# Substitutions in an antibody Fv against a HicA family toxin

The target is a bacterial addiction module toxin of the HicA family, and the sequence used here may cover only one domain of it.

Target sequence: MTFWYHIGIINFMPRKIRQLIKDLEKAGFINRGGKGSHRNLIHPKGIAITISGKLGDDAKQYQEKEVQLKIKRSKK

The binder is an antibody Fv with a heavy chain (HC) and a light chain (LC), each numbered sequentially rather than by an antibody scheme.

Starting design: VH: QVQLVQSGAEVKKPGASVKVSCKASGYTFDDYYINWMRQAPGQGLEWMGWISPNSGVTTYADKFQGRVTFTLDTSISTAYMELSRLRSDDTAVYYCARDDDDLLGFAYWGQGTLVTVSS VL: DVVMTQSPLSLPVTLGQPASISCRSSQSSLPLGGQDALHWYLQKPGQSPQLLIYLVSNRASGVPDRFSGSGSGTDFTLKISRVEAEDVGVYYCMQRDVIRTTFGQGTKLEIK

A model of the two together, with the target as the first chain:
Amino acid sequence: MTFWYHIGIINFMPRKIRQLIKDLEKAGFINRGGKGSHRNLIHPKGIAITISGKLGDDAKQYQEKEVQLKIKRSKK
Amino acid sequence: QVQLVQSGAEVKKPGASVKVSCKASGYTFDDYYINWMRQAPGQGLEWMGWISPNSGVTTYADKFQGRVTFTLDTSISTAYMELSRLRSDDTAVYYCARDDDDLLGFAYWGQGTLVTVSS
Amino acid sequence: DVVMTQSPLSLPVTLGQPASISCRSSQSSLPLGGQDALHWYLQKPGQSPQLLIYLVSNRASGVPDRFSGSGSGTDFTLKISRVEAEDVGVYYCMQRDVIRTTFGQGTKLEIK
């Protein structure tokens, strides 16, 4: 009996790179470098992050975590 | 090739508003901020601010805060600048320019839009 | 706010002679990465501004090698080694930081 199939894990939808960039920009990060596969965003407090991938690509877990961490740091 | 094409000249009365368009082509609109500048007759260039096509986030120069609004229609790759409560000293040529990466300046400018404010 | 001061504001020059334009900022505005975000534009009569020099000393595409830029910190210079008739117009310096942009007042170059 395969019970694990019904736990709802299969409904996960990864966020797009576009959404990570939106979150960064709304937190005060400004795109000041790169295009195509790499973007360098800088916060006026001197915090920087590089996001690789096209705007329509699915974000990787490490990108989501780094974005979350850098935004948290920018609020201190 | 990269092009920014602005809407035509406008004549307005004091107290009115004006909305200038800037249509981009030849590149991915979402990748670059759009900056707005103006130039009064016989005067220098004056930066008004920028907008991100990706998020809609804006920055306005202090002088224009509260009177200027930047907007977008990304479906037609177009940025807009609206200036309200016009005065005669708002008579100027208004420019859009693409914000190039790494603080490299503005290589691509619109042709300019003359806005004349007269009684 | 940053104030950009250009000198001279009016520059009459004889064809074939050198010209020099100074730009001074009230604050150093080095971006991340240690380069001055200082640029030069030429606005020819009746035209939009065009980029001449970016990041102090780099010529934009199509700009003749008689144009050169130099400087650092708060003091910058644009030089034209030999002025030609097509160089007539108003020259602007522009400084950027992460958020903001500031133009100098302009220098009107004319042939005397």

The site on the target includes a helical face (R18, I21, K22, E25 and K26) and the loop from F29 to K35, with R39, I42, P44, G46 and L55 nearby. It is rich in positive charge, with one glutamate and several hydrophobic side chains.

All structures and outcomes here are computed, and none is measured in a lab. Each candidate is built on and compared with the baseline, the best design so far, which is initially the starting design.

## HC Y33P

Our model suggests that HC Y33P severely hinders recognition of the target. In the baseline, this CDR-H1 tyrosine lies against target E25, I30 and N31, and hydrogen bonds to E25 and the N31 backbone. The candidate has no reliable pose, probably because proline supplies neither the aromatic surface nor the hydroxyl.

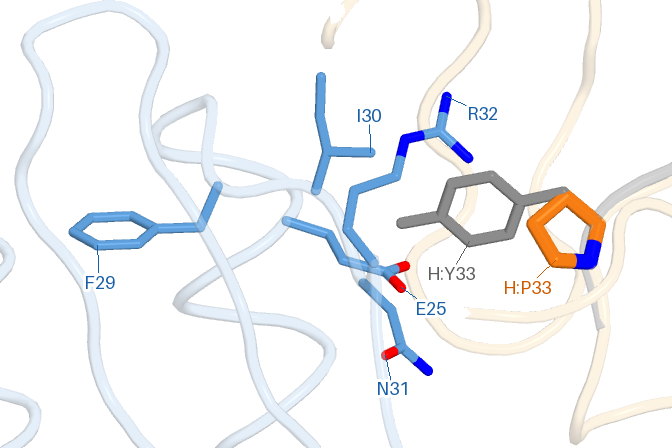
HC Y33P is overlaid on the baseline pose near target E25, I30 and N31, with the old side chain gray, the new one orange and target residues blue. Throughout, dashed lines are the polar contacts of just the one model drawn; the text follows the consensus of the predictions, so the two can differ.

## HC N54D

For HC N54D, the computed result is much weaker binding. The CDR-H2 asparagine rests on target I21, while the aspartate variant cannot be placed with confidence. A negative charge may be poorly suited to a spot beside hydrophobic I21 and near acidic E25.

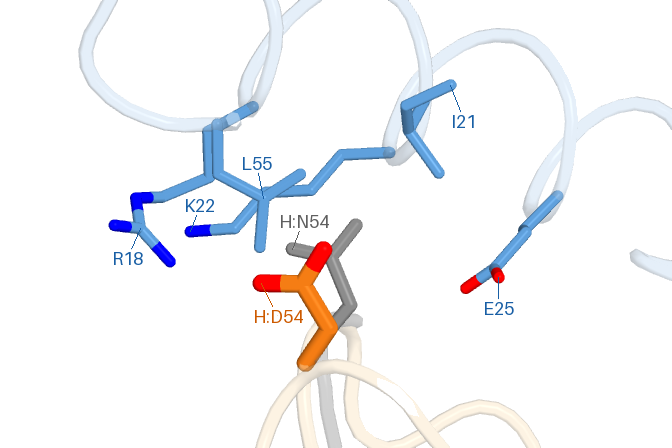
HC N54D is overlaid on the baseline pose near target I21, K22 and E25.

## HC S55E

HC S55E is predicted to leave the Fv far less able to bind. This CDR-H2 serine fits against target K22 and E25 and hydrogen bonds to E25. The new contacts are uncertain, but glutamate would replace a small hydrogen bond donor with a longer side chain that repels E25.

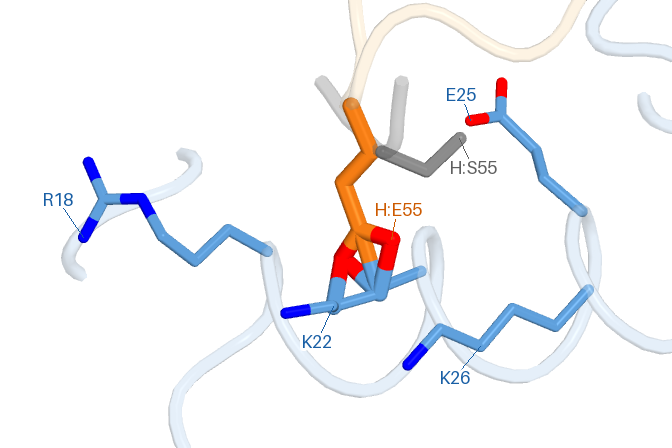
HC S55E is shown with target R18, K22, E25 and K26.

## HC Y33H

The model says HC Y33H greatly weakens the interface, and it settles on no dependable pose. Histidine keeps an aromatic ring and can form hydrogen bonds, but it is shorter than tyrosine. It plausibly cannot reach target E25 and the N31 backbone while also covering I30.

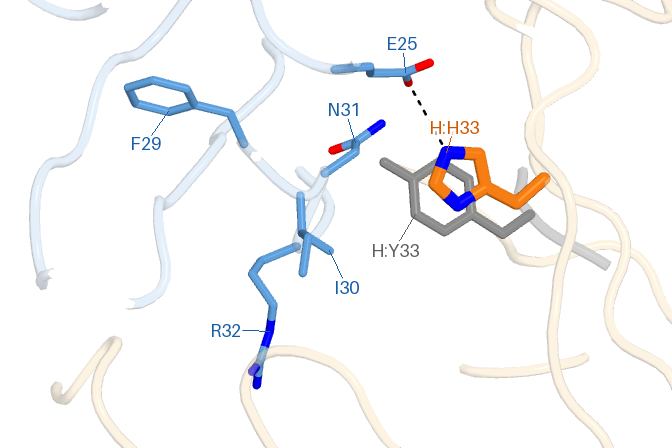
HC Y33H is shown with target E25, I30 and N31.

## HC S55G

Frankly, HC S55G looks like a large step backward in the prediction. Glycine removes the hydroxyl that bonds to target E25, and the pose becomes uncertain. Since both a larger and a smaller residue fare badly here, the serine's hydrogen bond likely matters along with its size.

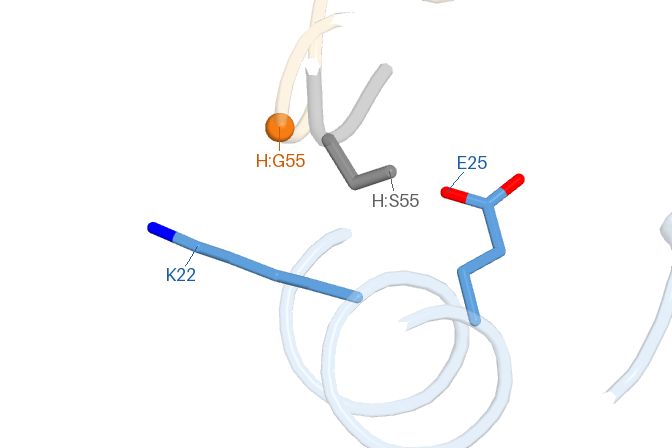
HC S55G is shown with target K22 and E25.

## HC N54R

Our model suggests that HC N54R strongly impairs recognition. The asparagine's contact with target I21 gives way to a complex too uncertain to interpret. Arginine would bring bulk and positive charge close to target R18 and K22. Taken with aspartate, this suggests that neither charge suits the position.

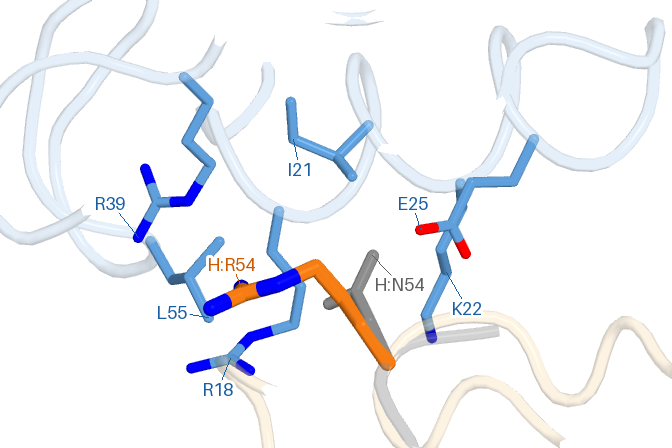
HC N54R is overlaid on the baseline pose near target R18, I21 and K22.

## HC Y33S and LC I99M

With HC Y33S and LC I99M together, computed binding is far weaker. Serine gives up the tyrosine ring that covers target E25, I30 and N31, while methionine replaces a CDR-L3 isoleucine touching target I30 and P44. No trustworthy pose emerges. Losing the tyrosine could be explanation enough, so methionine's own effect is unknown.

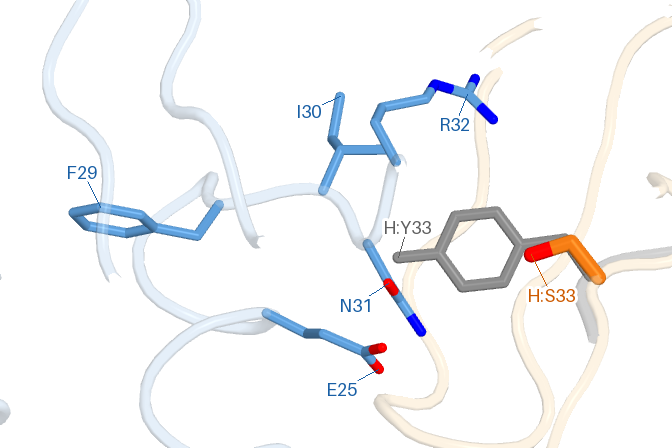
HC Y33S is overlaid on the baseline pose near target E25, I30 and N31.

## HC Y33V and HC D99Q

The candidate carrying HC Y33V and HC D99Q is expected to be much less able to bind. Valine cannot make the tyrosine's hydrogen bonds, and glutamine removes the CDR-H3 charge that forms a salt bridge with target R32. The modelled placement is unreliable, and either substitution or both could be responsible.

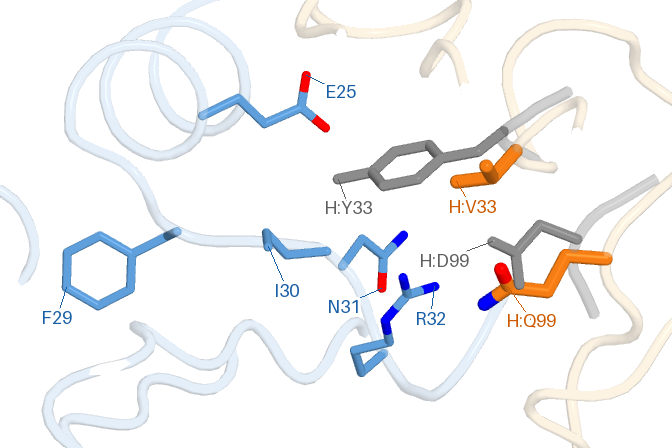
HC Y33V and HC D99Q are overlaid on the baseline pose near target E25, I30 and R32.

## HC N54L and LC I99V

The model says HC N54L with LC I99V greatly strengthens the interface. Where asparagine touches only target I21, leucine reaches I21, K22 and L55. LC V99 keeps the isoleucine's contacts with target I30 and P44, and HC D101 gains a hydrogen bond to the target G34 backbone.

An uncharged, hydrophobic side chain plausibly suits the patch around target I21, which would fit the aspartate and arginine results. Neither substitution is tested alone, however, so the gain belongs to the pair. Both enter the baseline.

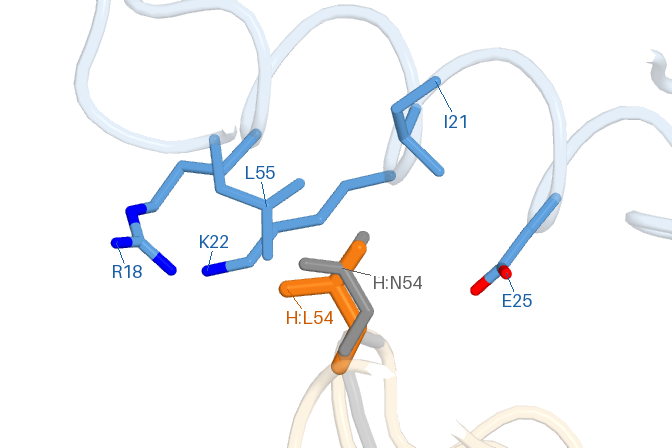
HC N54L is shown with target I21, K22 and L55.

## LC T101D

LC T101D looks like an improvement in the prediction. The CDR-L3 threonine has no consistent contact with the target, whereas aspartate forms a salt bridge with target R32. HC Y33 now also touches that arginine, and HC N35 hydrogen bonds to it. Elsewhere, HC L54 reaches target R18 and HC D101 loses its bond to target G34.

A second carboxylate, alongside HC D99, probably helps hold the target arginine between the two chains. The substitution is carried forward.

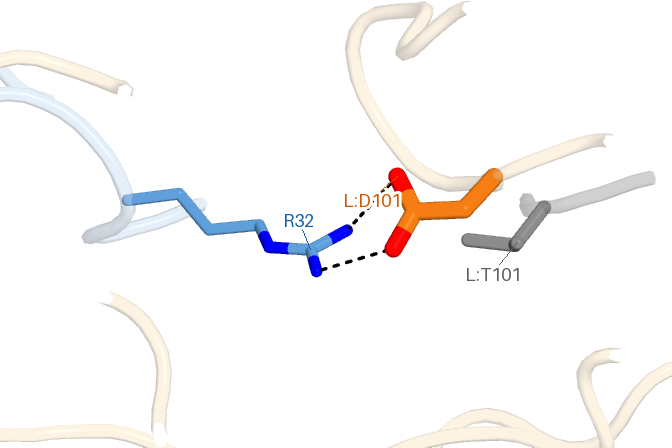
LC T101D is shown with target R32.

## HC S52K

Our model suggests that HC S52K has little effect on recognition. The CDR-H2 serine hydrogen bonds to target E25, while lysine lies along E25 and forms a salt bridge with it. HC D101 and HC D102 gain hydrogen bonds to the target backbone at K35 and G33, respectively.

In exchange, HC Y33 loses both its bond and its packing with target E25, and HC L54 loses target L55. The gains and losses appear to cancel, and the baseline keeps serine.

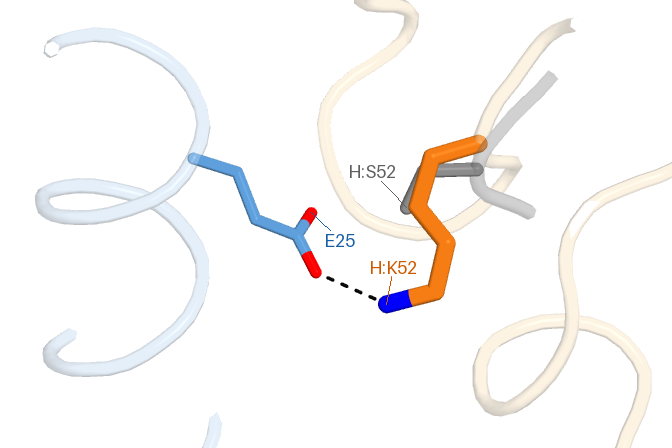
HC S52K is shown with target E25.

## HC V57E and LC R96E

For HC V57E with LC R96E, the computation gives much weaker binding. In the baseline, HC V57 rests against target E25 and K26, and LC R96 touches target R32 despite their shared charge. The candidate has no well-defined pose. Glutamate at HC 57 may repel target E25, and reversing the charge at LC 96 may cost useful packing, but the two effects cannot be separated. Neither substitution is kept.

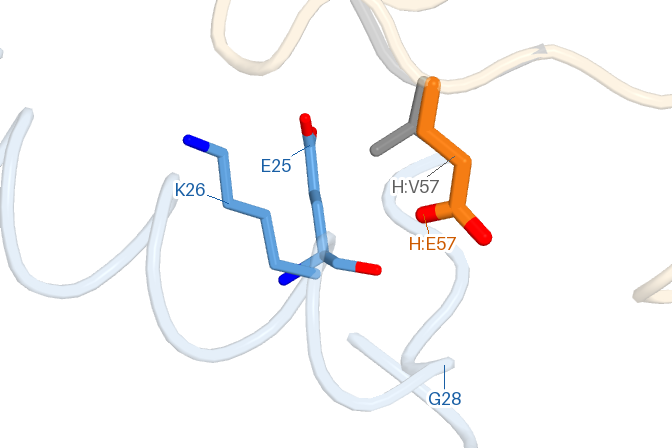
HC V57E is overlaid on the baseline pose near target E25, K26 and G28.

## LC V99P

LC V99P is predicted to leave the Fv far less able to bind. Valine contacts target I30 and uses its backbone to hydrogen bond with target R32, whereas proline only grazes I30 and P44. Although LC V98 gains contact with target R32, that arginine loses its packing with HC Y33, its hydrogen bond with HC N35 and its salt bridge with HC D99. Proline's constrained backbone may reshape CDR-L3 and unsettle the whole arrangement. Valine stays.

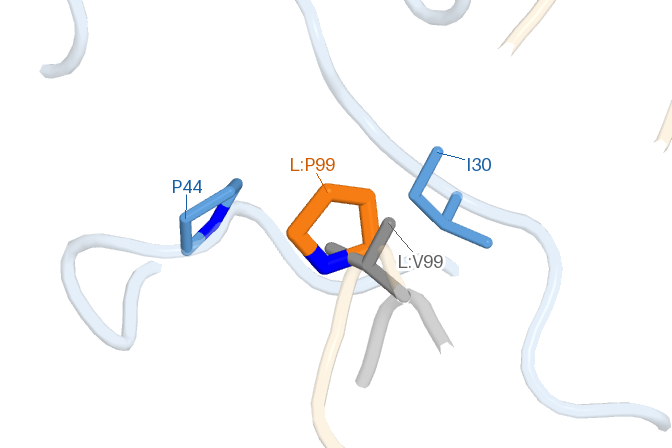
LC V99P is shown with target I30 and P44.

## HC N35L

The model says HC N35L weakens the interface. The CDR-H1 asparagine hydrogen bonds to target R32, while leucine makes no lasting target contact, and LC R96 also loses its packing against R32. New contacts from HC D102 to target G33, LC L32 to target I42 and the LC V98 backbone to target R32 do not compensate. A polar partner for the arginine seems preferable here, and the baseline retains asparagine.

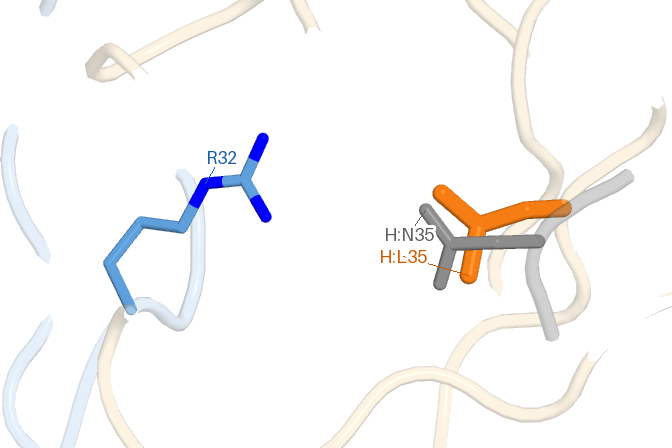
HC N35L is shown with target R32.

## LC R100F

As modelled, LC R100F looks like a step forward. Both arginine and phenylalanine at this CDR-L3 position only brush target R32, so direct contact does not explain the gain. Elsewhere, HC W50 and HC D99 gain packing against target R32, and HC Y32 against target G34. Removing a nearby positive charge may help the target arginine settle in. The substitution joins the baseline.

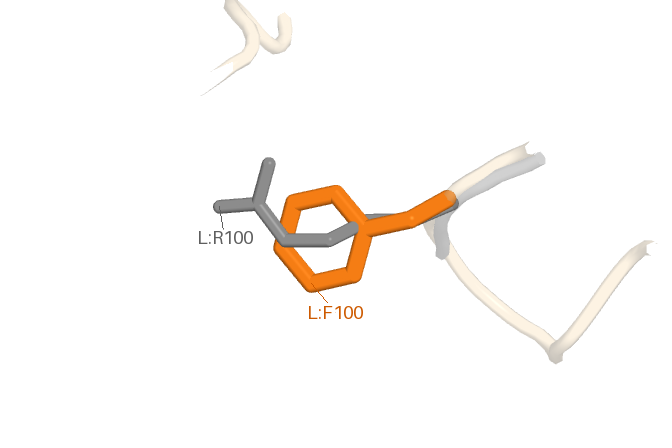
LC R100F is shown with no target residue near enough to be drawn.

## The resulting design

The best candidate overall carries HC N54L, LC I99V, LC R100F and LC T101D. It ranks far above the starting design, and its interface is predicted with confidence.

Final design: VH: QVQLVQSGAEVKKPGASVKVSCKASGYTFDDYYINWMRQAPGQGLEWMGWISPLSGVTTYADKFQGRVTFTLDTSISTAYMELSRLRSDDTAVYYCARDDDDLLGFAYWGQGTLVTVSS VL: DVVMTQSPLSLPVTLGQPASISCRSSQSSLPLGGQDALHWYLQKPGQSPQLLIYLVSNRASGVPDRFSGSGSGTDFTLKISRVEAEDVGVYYCMQRDVVFDTFGQGTKLEIK

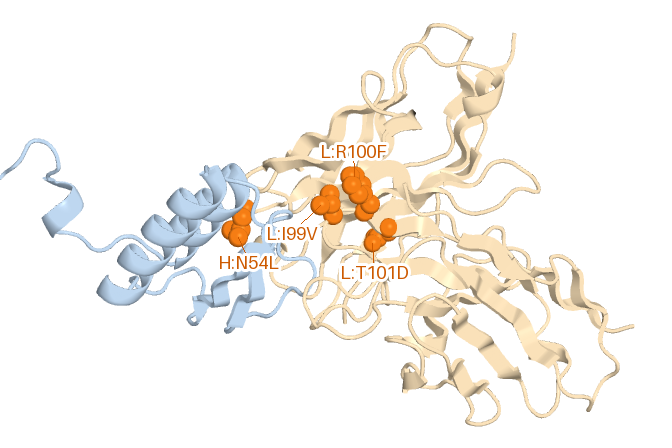
The whole final complex is shown with the target pale blue, the binder pale orange and the side chains that differ from the start as orange spheres.

## What this target wants from a binder

The predictions favor surrounding target R32 with acidic and polar partners: aspartates at HC 99 and LC 101, asparagine at HC 35 and the backbone of LC V99. HC Y33, HC W50 and HC L103 add packing around it, and phenylalanine is preferred to arginine at LC 100.

Along the target helix, they favor tyrosine at HC 33 and serine at HC 55, both bonding to target E25, while HC 52 accepts serine or lysine. Hydrophobic side chains at HC 54 and HC 57 cover the rest of that face, although leucine at HC 54 is supported only in combination with LC I99V. HC D30 and HC D31 form modelled salt bridges with target R18 and R39, but their importance is untested.

The predictions argue against replacing HC Y33, placing either charge at HC 54, using glutamate or glycine at HC 55, putting leucine at HC 35 or introducing proline at LC 99. They also disfavor the pair of glutamates at HC 57 and LC 96. Although the site is positively charged, added negative charge helps in this series only where it is modelled to pair directly with target R32.